# A minibinder against a putative methyltransferase from Acidilobus

The target, possibly one domain of the protein: MVGDRELAARYDYGAEAYDELYGQEQVEKYEVGLRLLPPRGRVIDVGCGTGLLLEYMASTGLMSDVEELVCVDISGSMLSLASRRISALCPERCAAIIANAEALPFRDATFDVAYSFSVVNLLEYPAAAVAEIARVSRSSLVTLVPRVSDYRPGGWRRAGMAGKDEAYVRP

The starting binder, 77 residues long: MYISESILDGMTPEDMEAIIDDYEEFLKEEKKEEGLKLLKEIRKLAEEYFKAEGEEKKKIGKKIEEVSRKLFKVLMQ

Folding the sequences together gives this model.
């Protein structure tokens, strides 16, 4: 089927770029994180960059339980690239929105699950971002880049390592 | 920028204004005039949306979704 091969080619493009730029370490991060807190329902990816989490979820079948995915990043340039990935992988269920993680433009508990991989402890105000992620979601997972700061989210459960990142879950 | 009805329902007027302001800044920097025109339309629709109720609100929400999908296409250029 022509459609199947075109979809596979789009899929392989994103995965190939992902592997070349981030290698096995990034794959391990998503694999562990999404096993700790599986995506379902309305999902938000906070600090999504070019949408590599979407690429991973699409390539591994994890999008099947996702009704809607919102990718947020403060960088419009990153989100322009994420929009291309969205167009190829989930044009009807995925959105890209410019937003500051420290003041997310959504009401309480809008999302069933929130993720933020390798983002919050790089921010100027990581506690504000973590509070917003918790506020907009029913369950959430964040991962912290190692040795960047002493910040750790209070009241969250430390869930071990996802790649080199420390993982924290709020079930 | 793509905003479904379900995501729009999860926003206050202030949330929407913040998103629109951030996109306006980005679109001006990138000199995307078609995008700015679409964003102006979204701003007008959002003002009407938050004042509306019932079926009128749903109709306006669907229009916002449609226009935001066009803006989404501009962002891919």
């Amino acid at each position: 089927m022509v459609g199947d091969r075109e979809l596979a080619a789009r899929y392989d493009y994103g995965a190939e770029a992902y592997d070349e730029l981030y290698g096995q370490e990034q794959v391990e991060k998503y694999e562990v994180g999404l096993r700790l807190l599986p995506p379902r329902g309305r999902v938000i990816d906070v600090g999504c960059g070019t949408g590599l989490l979407l690429e991973y979820m699409a390539s591994t079948g994890l999008m099947s339980d996702v009704e809607e995915l919102v990718c947020v990043d403060i960088s419009g340039s990153m989100l322009s690239l994420a929009s291309r990935r969205i167009s190829a992988l989930c044009p009807e269920r995925c959105a890209a929105i410019i937003a500051n993680a420290e003041a997310l433009p959504f009401r309480d508990a809008t999302f069933d699950v929130a993720y933020s991989f390798s983002v919050v402890n790089l921010l100027e105000y990581p506690a504000a971002a973590v509070a917003e992620i918790a506020r907009v979601s029913r369950s959430s997972l964040v991962t912290l880049v190692p040795r960047v700061s002493d910040y750790r989210p209070g009241g969250w459960r430390r869930a071990g390592m996802a790649g080199k990142d420390e993982a924290y879950v709020r079930p | 920028m793509y905003i479904s009805e379900s995501i729009l329902d999860g926003m206050t007027p202030e949330d929407m204004e913040a998103i629109i302001d951030d996109y306006e800044e980005f679109l001006k920097e990138e000199k995307k005039e078609e995008g700015l025109k679409l964003l102006k339309e979204i701003r007008k629709l959002a003002e009407e949306y938050f004042k509306a109720e019932g079926e009128e609100k749903k109709k306006i929400g669907k229009k916002i979704e449609e226009v935001s999908r066009k803006l989404f296409k501009v962002l891919m250029q």

The site centers on a target strand carrying A95, A96, I97 and I98. On one side, the target's V70, F106 and F111 form a hydrophobic patch bordered by E68 and R107. On the other lies a target helix bearing G76, S80, S83 and S87. The binder sets helix 1 against the patch, helix 2 against the strand and helix 4 against the target helix.

All structures and binding outcomes here are computed, and none is measured. Each round mutates the incumbent, the best design so far, and its mutations carry forward only if the variant takes over.

## The hydrophobic patch and its neighbors

Round 1 combines G10E, D15Q and Y23F, and comes out far behind in the prediction. In the incumbent, G10 in helix 1 shares a backbone hydrogen bond with target R107. In helix 2, D15 rests against target P105, while Y23 covers target I97 and I98 and hydrogen-bonds to the A96 backbone. Phenylalanine lacks the hydroxyl for that bond, and glutamate may crowd the space glycine leaves open. The variant has no reliable placement, however, so neither idea can be checked.

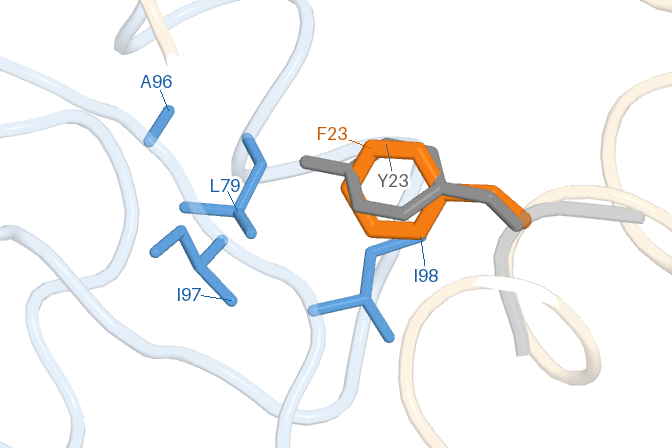
Y23F overlaid on the earlier pose, with the old side chain gray, the new one orange and target L79, A96, I97 and I98 blue. These views use one predicted model apiece and draw its polar contacts as dashes; only those that persist from model to model count as bonds in the text.

Round 2 makes I7N alone, which is predicted to be very harmful. From helix 1, I7 nestles against target E68, V70, F106 and F111. With asparagine, no convincing complex forms. Because the two side chains are similar in size, the likely problem is a polar amide facing a largely nonpolar surface.

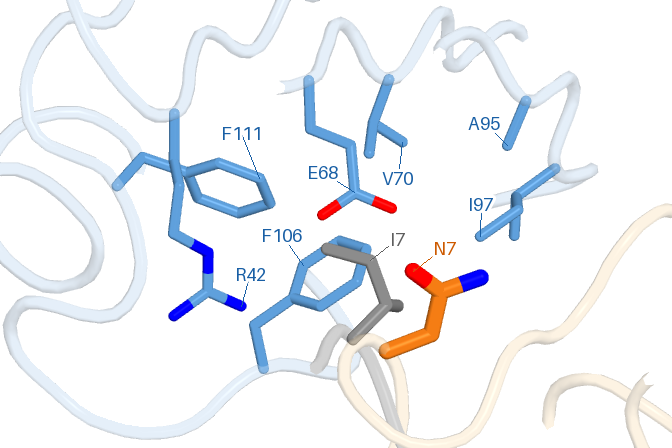
I7N overlaid on the earlier pose, beside target E68, V70, F106 and F111.

Round 3 tries M11I, D15E and I19A, and the variant is predicted to bind worse. Originally, the binder's loop residue M11 touches target F106, D15 meets target P105, and I19 in helix 2 spans target I97 and P105. Now the binder sits differently: I11 lies against target G76 and I98, E15 hydrogen-bonds to the G76 backbone, and A19 only grazes I98. Shrinking position 19 may loosen the original fit, but no mutation is isolated.

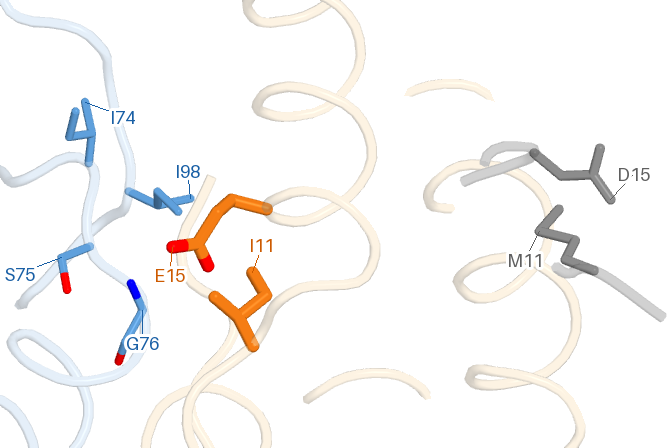
M11I and D15E near target G76 and I98, with the old binder overlaid on the new pose.

## The two ends of the interface

In round 4, D15L, L75Y and M76V bring a large predicted loss. Besides altering the contact with target P105, they change the end of helix 4. There the L75 backbone hydrogen-bonds to target S80, and M76 stretches along target S83, R84 and S87. Short, branched valine may lack methionine's reach, though the variant's position is too uncertain to assign blame.

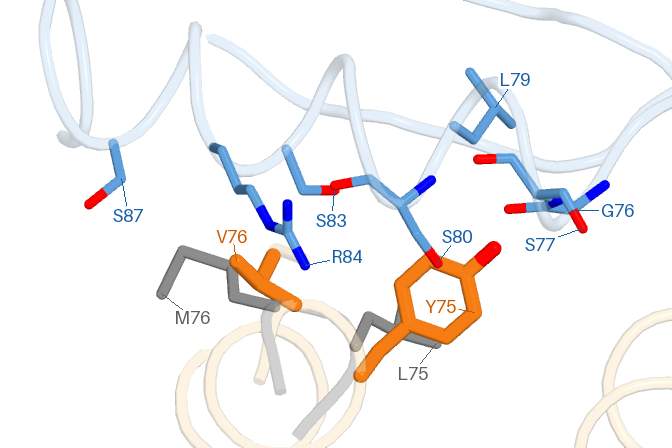
M76V and L75Y overlaid on the earlier pose, near target S80, S83, R84 and S87.

Round 5 introduces S4N, D15W and F72K, and is predicted to bind far worse. The incumbent's loop residue S4 hydrogen-bonds to target E68, and F72 in helix 4 covers target S83, I86 and S87. Lysine puts a charge where that ring sat, while tryptophan adds bulk beside target P105. Either could explain why no dependable binding mode appears.

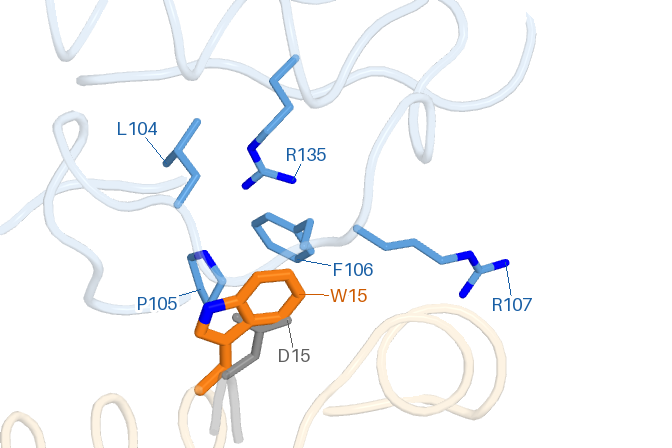
D15W beside target P105, F106 and R107.

Round 6, with Y2H, I7E and M11H, comes out far behind in the prediction. Y2, in the binder's opening loop, leans on target A95, while I7 and M11 both contact target F106. The replacements are more polar, and the variant finds no clear seat. The result agrees with round 2, and E7 might also be repelled by target E68.

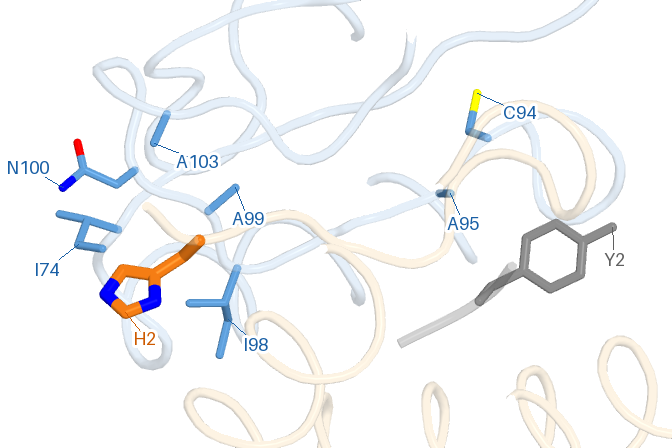
Y2H overlaid on the earlier pose, with target residues including C94, A95 and I98.

Round 7 tests Y2W, S6E and F26G, together predicted to be very harmful. Position 2 grows beside target A95. S6 in helix 1, which hydrogen-bonds to target E68, becomes a like charge. Glycine removes the ring that covers target G76, S77 and I98, and may destabilize helix 2. Without a trustworthy complex, these remain guesses.

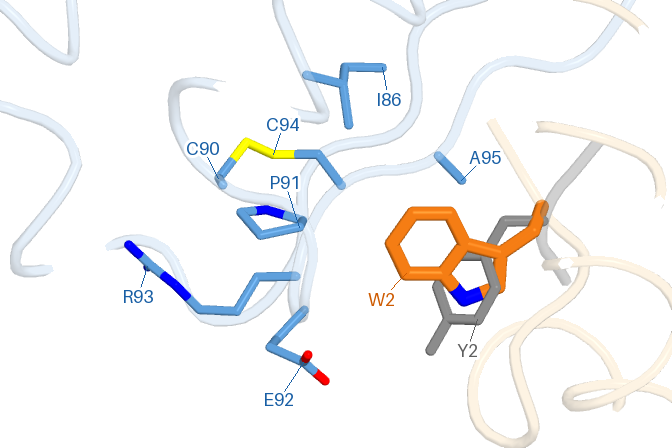
Y2W overlaid on the earlier pose, near target P91, C94 and A95.

## The central strand and its flanks

Round 8 makes Y2F, Y23H and F26Y, and the variant is predicted to bind better, becoming the incumbent. F2 keeps the contact with target A95. H23 still covers target I97 and I98, but hydrogen-bonds to the backbone of I98 instead of A96. Y26 stays on target G76 and I98. All three remain aromatic, and histidine's compact polar ring plausibly suits the strand backbone, but the credit belongs to the set.

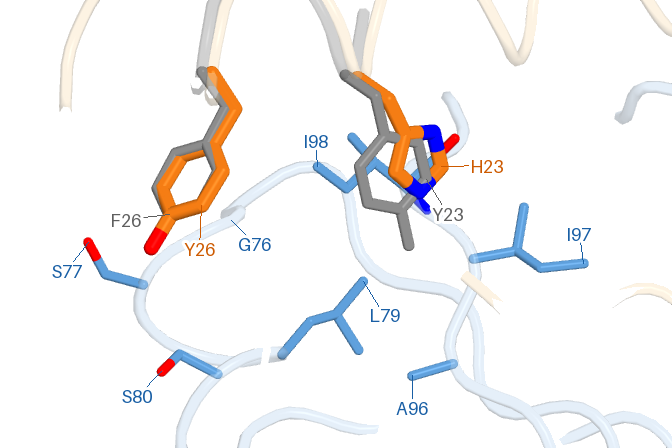
F26Y and Y23H against target G76, A96, I97 and I98.

In round 9, H23W is a predicted loss. Tryptophan contacts target L79, A96 and I98, but gives up I97 and the backbone hydrogen bond. Elsewhere, binder Y26 gains target S77, while F2 loses target A95 and I7 loses target F106. The larger ring seems to disturb the fit well beyond its own position.

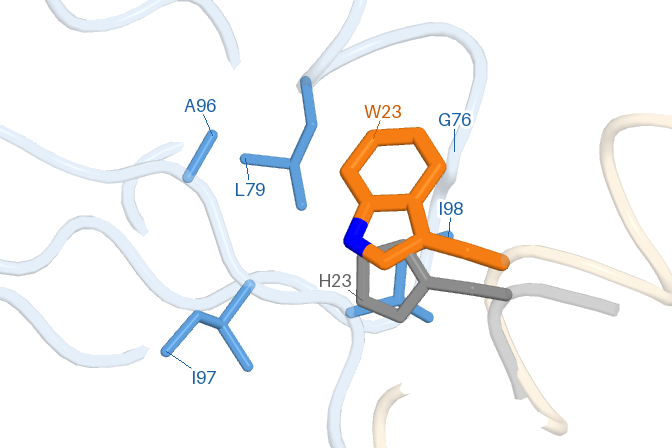
H23W among target L79, A96, I97 and I98.

Round 10 combines D15E, H23Y and Y26H, with much worse binding predicted. It lengthens the acid beside target P105 and F106 and swaps the two rings over target I98. No reliable complex results. Tyrosine at 23 was accommodated in the starting design, so suspicion falls on the other mutations or on the combination.

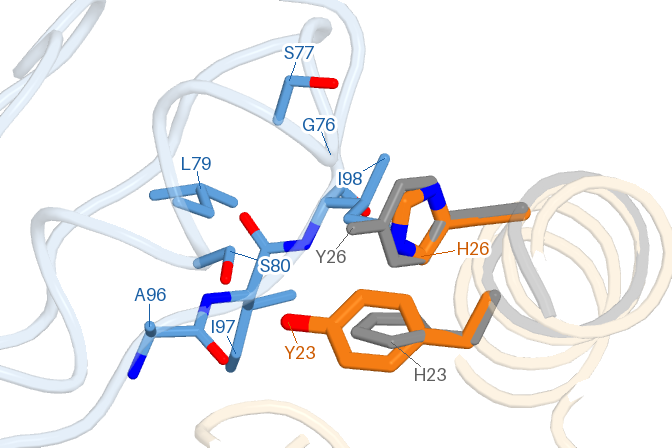
H23Y and Y26H overlaid on the earlier pose, near target G76, I97 and I98.

Round 11 brings F2A, I7P and R69E, and falls far behind in the prediction. Alanine removes the ring on target A95, and proline may distort helix 1 at the hydrophobic patch. R69 in helix 4 forms a salt bridge with target E92, which glutamate would tend to repel. Any of these could contribute to the variant's uncertain placement.

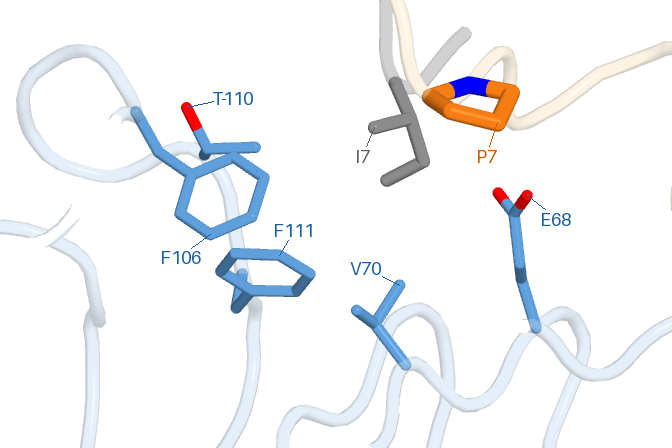
I7P overlaid on the earlier pose, beside target V70, F106 and F111.

## Where the target helix meets the strand

Round 12 makes L75D, which is predicted to be helpful and is carried forward. D75 retains the backbone hydrogen bond to target S80. No new contact appears; indeed, binder I7 loses target F106 and F111, and H23 loses target I97. The contacts do not explain this gain.

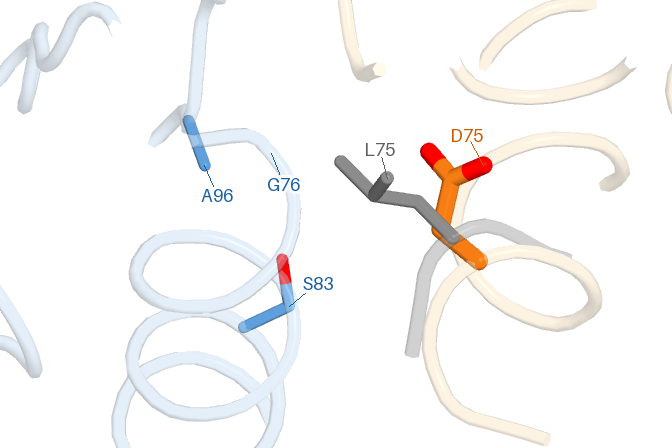
L75D with target G76, S83 and A96.

In round 13, M76W comes out behind in the prediction. The indole keeps target S83 and trades R84 and S87 for G76, L79, S80 and I98, while binder I7 regains target F111. However, the backbone hydrogen bonds from binder position 76 to target R84 and from D75 to target S80 disappear. In this background, broader packing may not repay their loss.

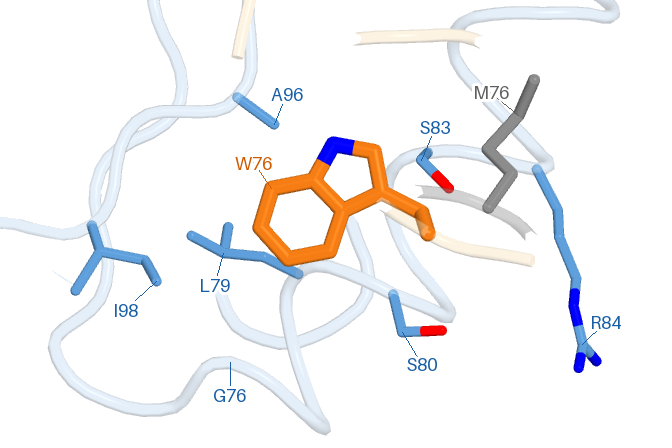
M76W among target L79, S80, S83, R84 and I98.

Round 14 tries D22H, which is predicted to be harmless but no improvement, so the incumbent stays. This helix 2 position touches target I98 with either side chain, and histidine also reaches A99. The added contact and the removal of a negative charge appear to have little net effect.

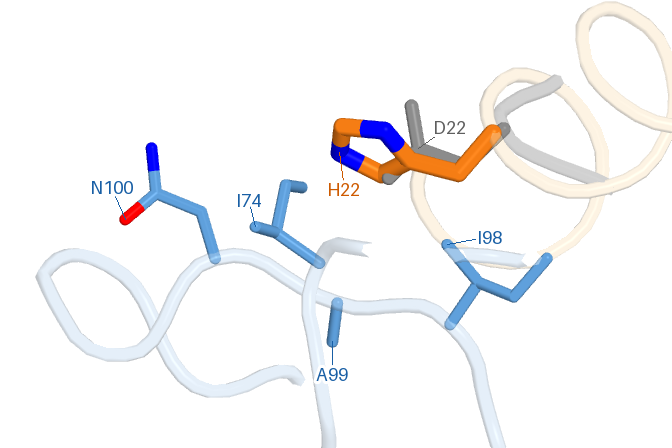
D22H beside target I98 and A99.

Round 15 introduces I19Y, R69K and F72Y, for a large predicted loss. Tyrosine may be too bulky where I19 fits against target I97 and P105. Lysine shortens the reach toward target E92, and Y72 brings a hydroxyl near target I86. The last two look conservative, yet the trio cannot be placed with any certainty, and its effects cannot be separated.

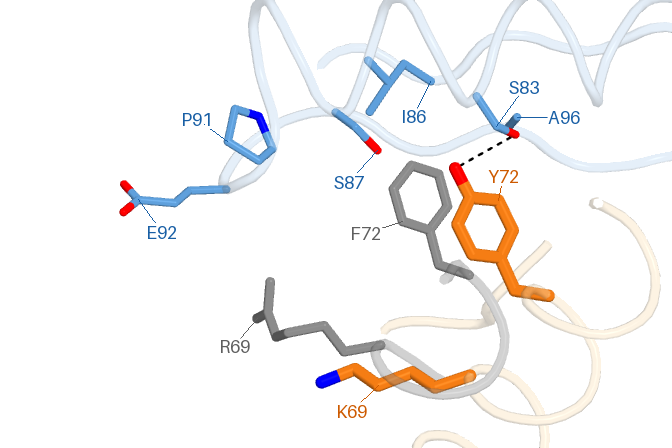
F72Y and R69K near target S83, I86, S87 and E92.

Round 16 combines D22H, D75L and M76W, and comes out ahead in the prediction as the new incumbent. H22 rests on target I98, and the restored L75 has no lasting target contact. W76 bridges the target helix and strand as in round 13, now adding A96. At the binder's other end, M1 gains backbone hydrogen bonds with target P91 and C94, I7 regains target F106, and F2 leaves target A95.

Taken singly, D22H was neutral in the prediction and M76W harmful, while D75L undoes an earlier gain. Their effects thus appear to depend on context. Perhaps leucine, which favors helices, helps seat the tryptophan, but no variant isolates that pairing.

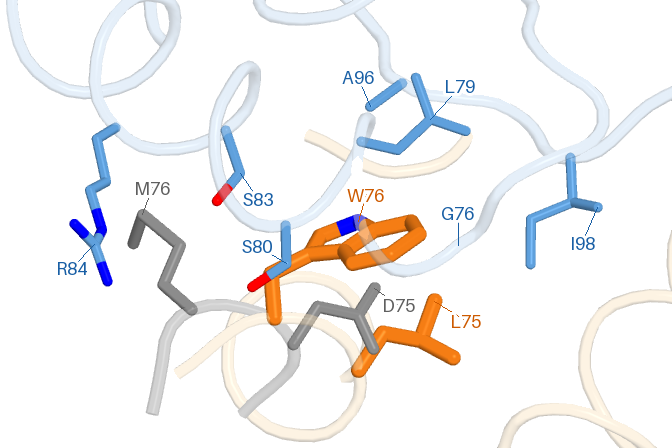
M76W and D75L near target L79, S80, S83, A96 and I98.

Round 17 makes D15W, H22F and H23L, and is predicted to bind far worse. Leucine cannot supply H23's hydrogen bond to the target I98 backbone, F22 puts a nonpolar ring beside that same residue, and W15 may crowd target P105 and F106. The added hydrophobic surface yields no credible complex.

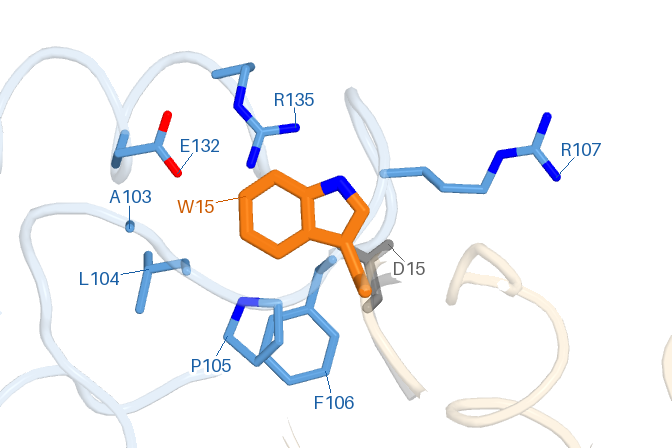
D15W near target P105, F106, R107 and R135.

## The whole interface

The best design comes from round 16 and is predicted to bind far better than the start, with a confidently modelled interface. It carries Y2F, D22H, Y23H, F26Y and M76W.

Its sequence: MFISESILDGMTPEDMEAIIDHHEEYLKEEKKEEGLKLLKEIRKLAEEYFKAEGEEKKKIGKKIEEVSRKLFKVLWQ

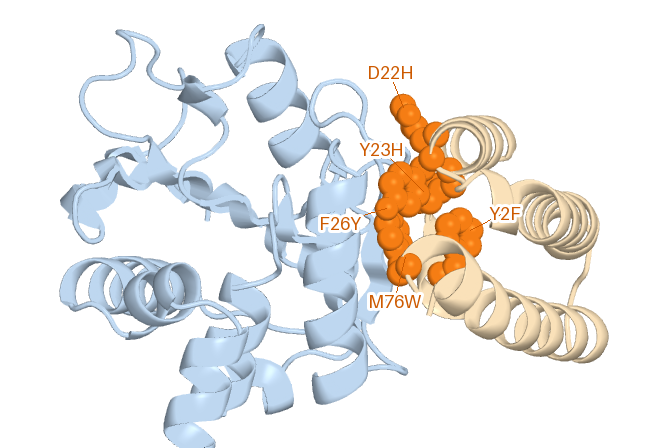
The final complex, with the target pale blue, the binder pale orange and side chains that differ from the start as orange spheres.

At the hydrophobic patch, the predictions favor isoleucine at binder position 7, where a polar replacement alone causes a large predicted loss. Around it, the best design keeps S4 and S6 hydrogen-bonded to target E68, G10 close to target R107, M11 on target F106 and I19 on target I97 and P105. Every variant that replaces binder D15 falls behind, though none changes it alone.

Along the strand, the predictions favor rings at binder positions 23 and 26, with 23 able to hydrogen-bond to the target backbone and smaller than tryptophan. Position 22 accepts aspartate or histidine. At the target helix, the favored binder keeps F72 for packing and R69 opposite target E92, and benefits from W76 when it comes with H22 and L75.

The predictions argue against polar residues at the patch and, less directly, against acids facing target E68 or E92 and added bulk beside target P105.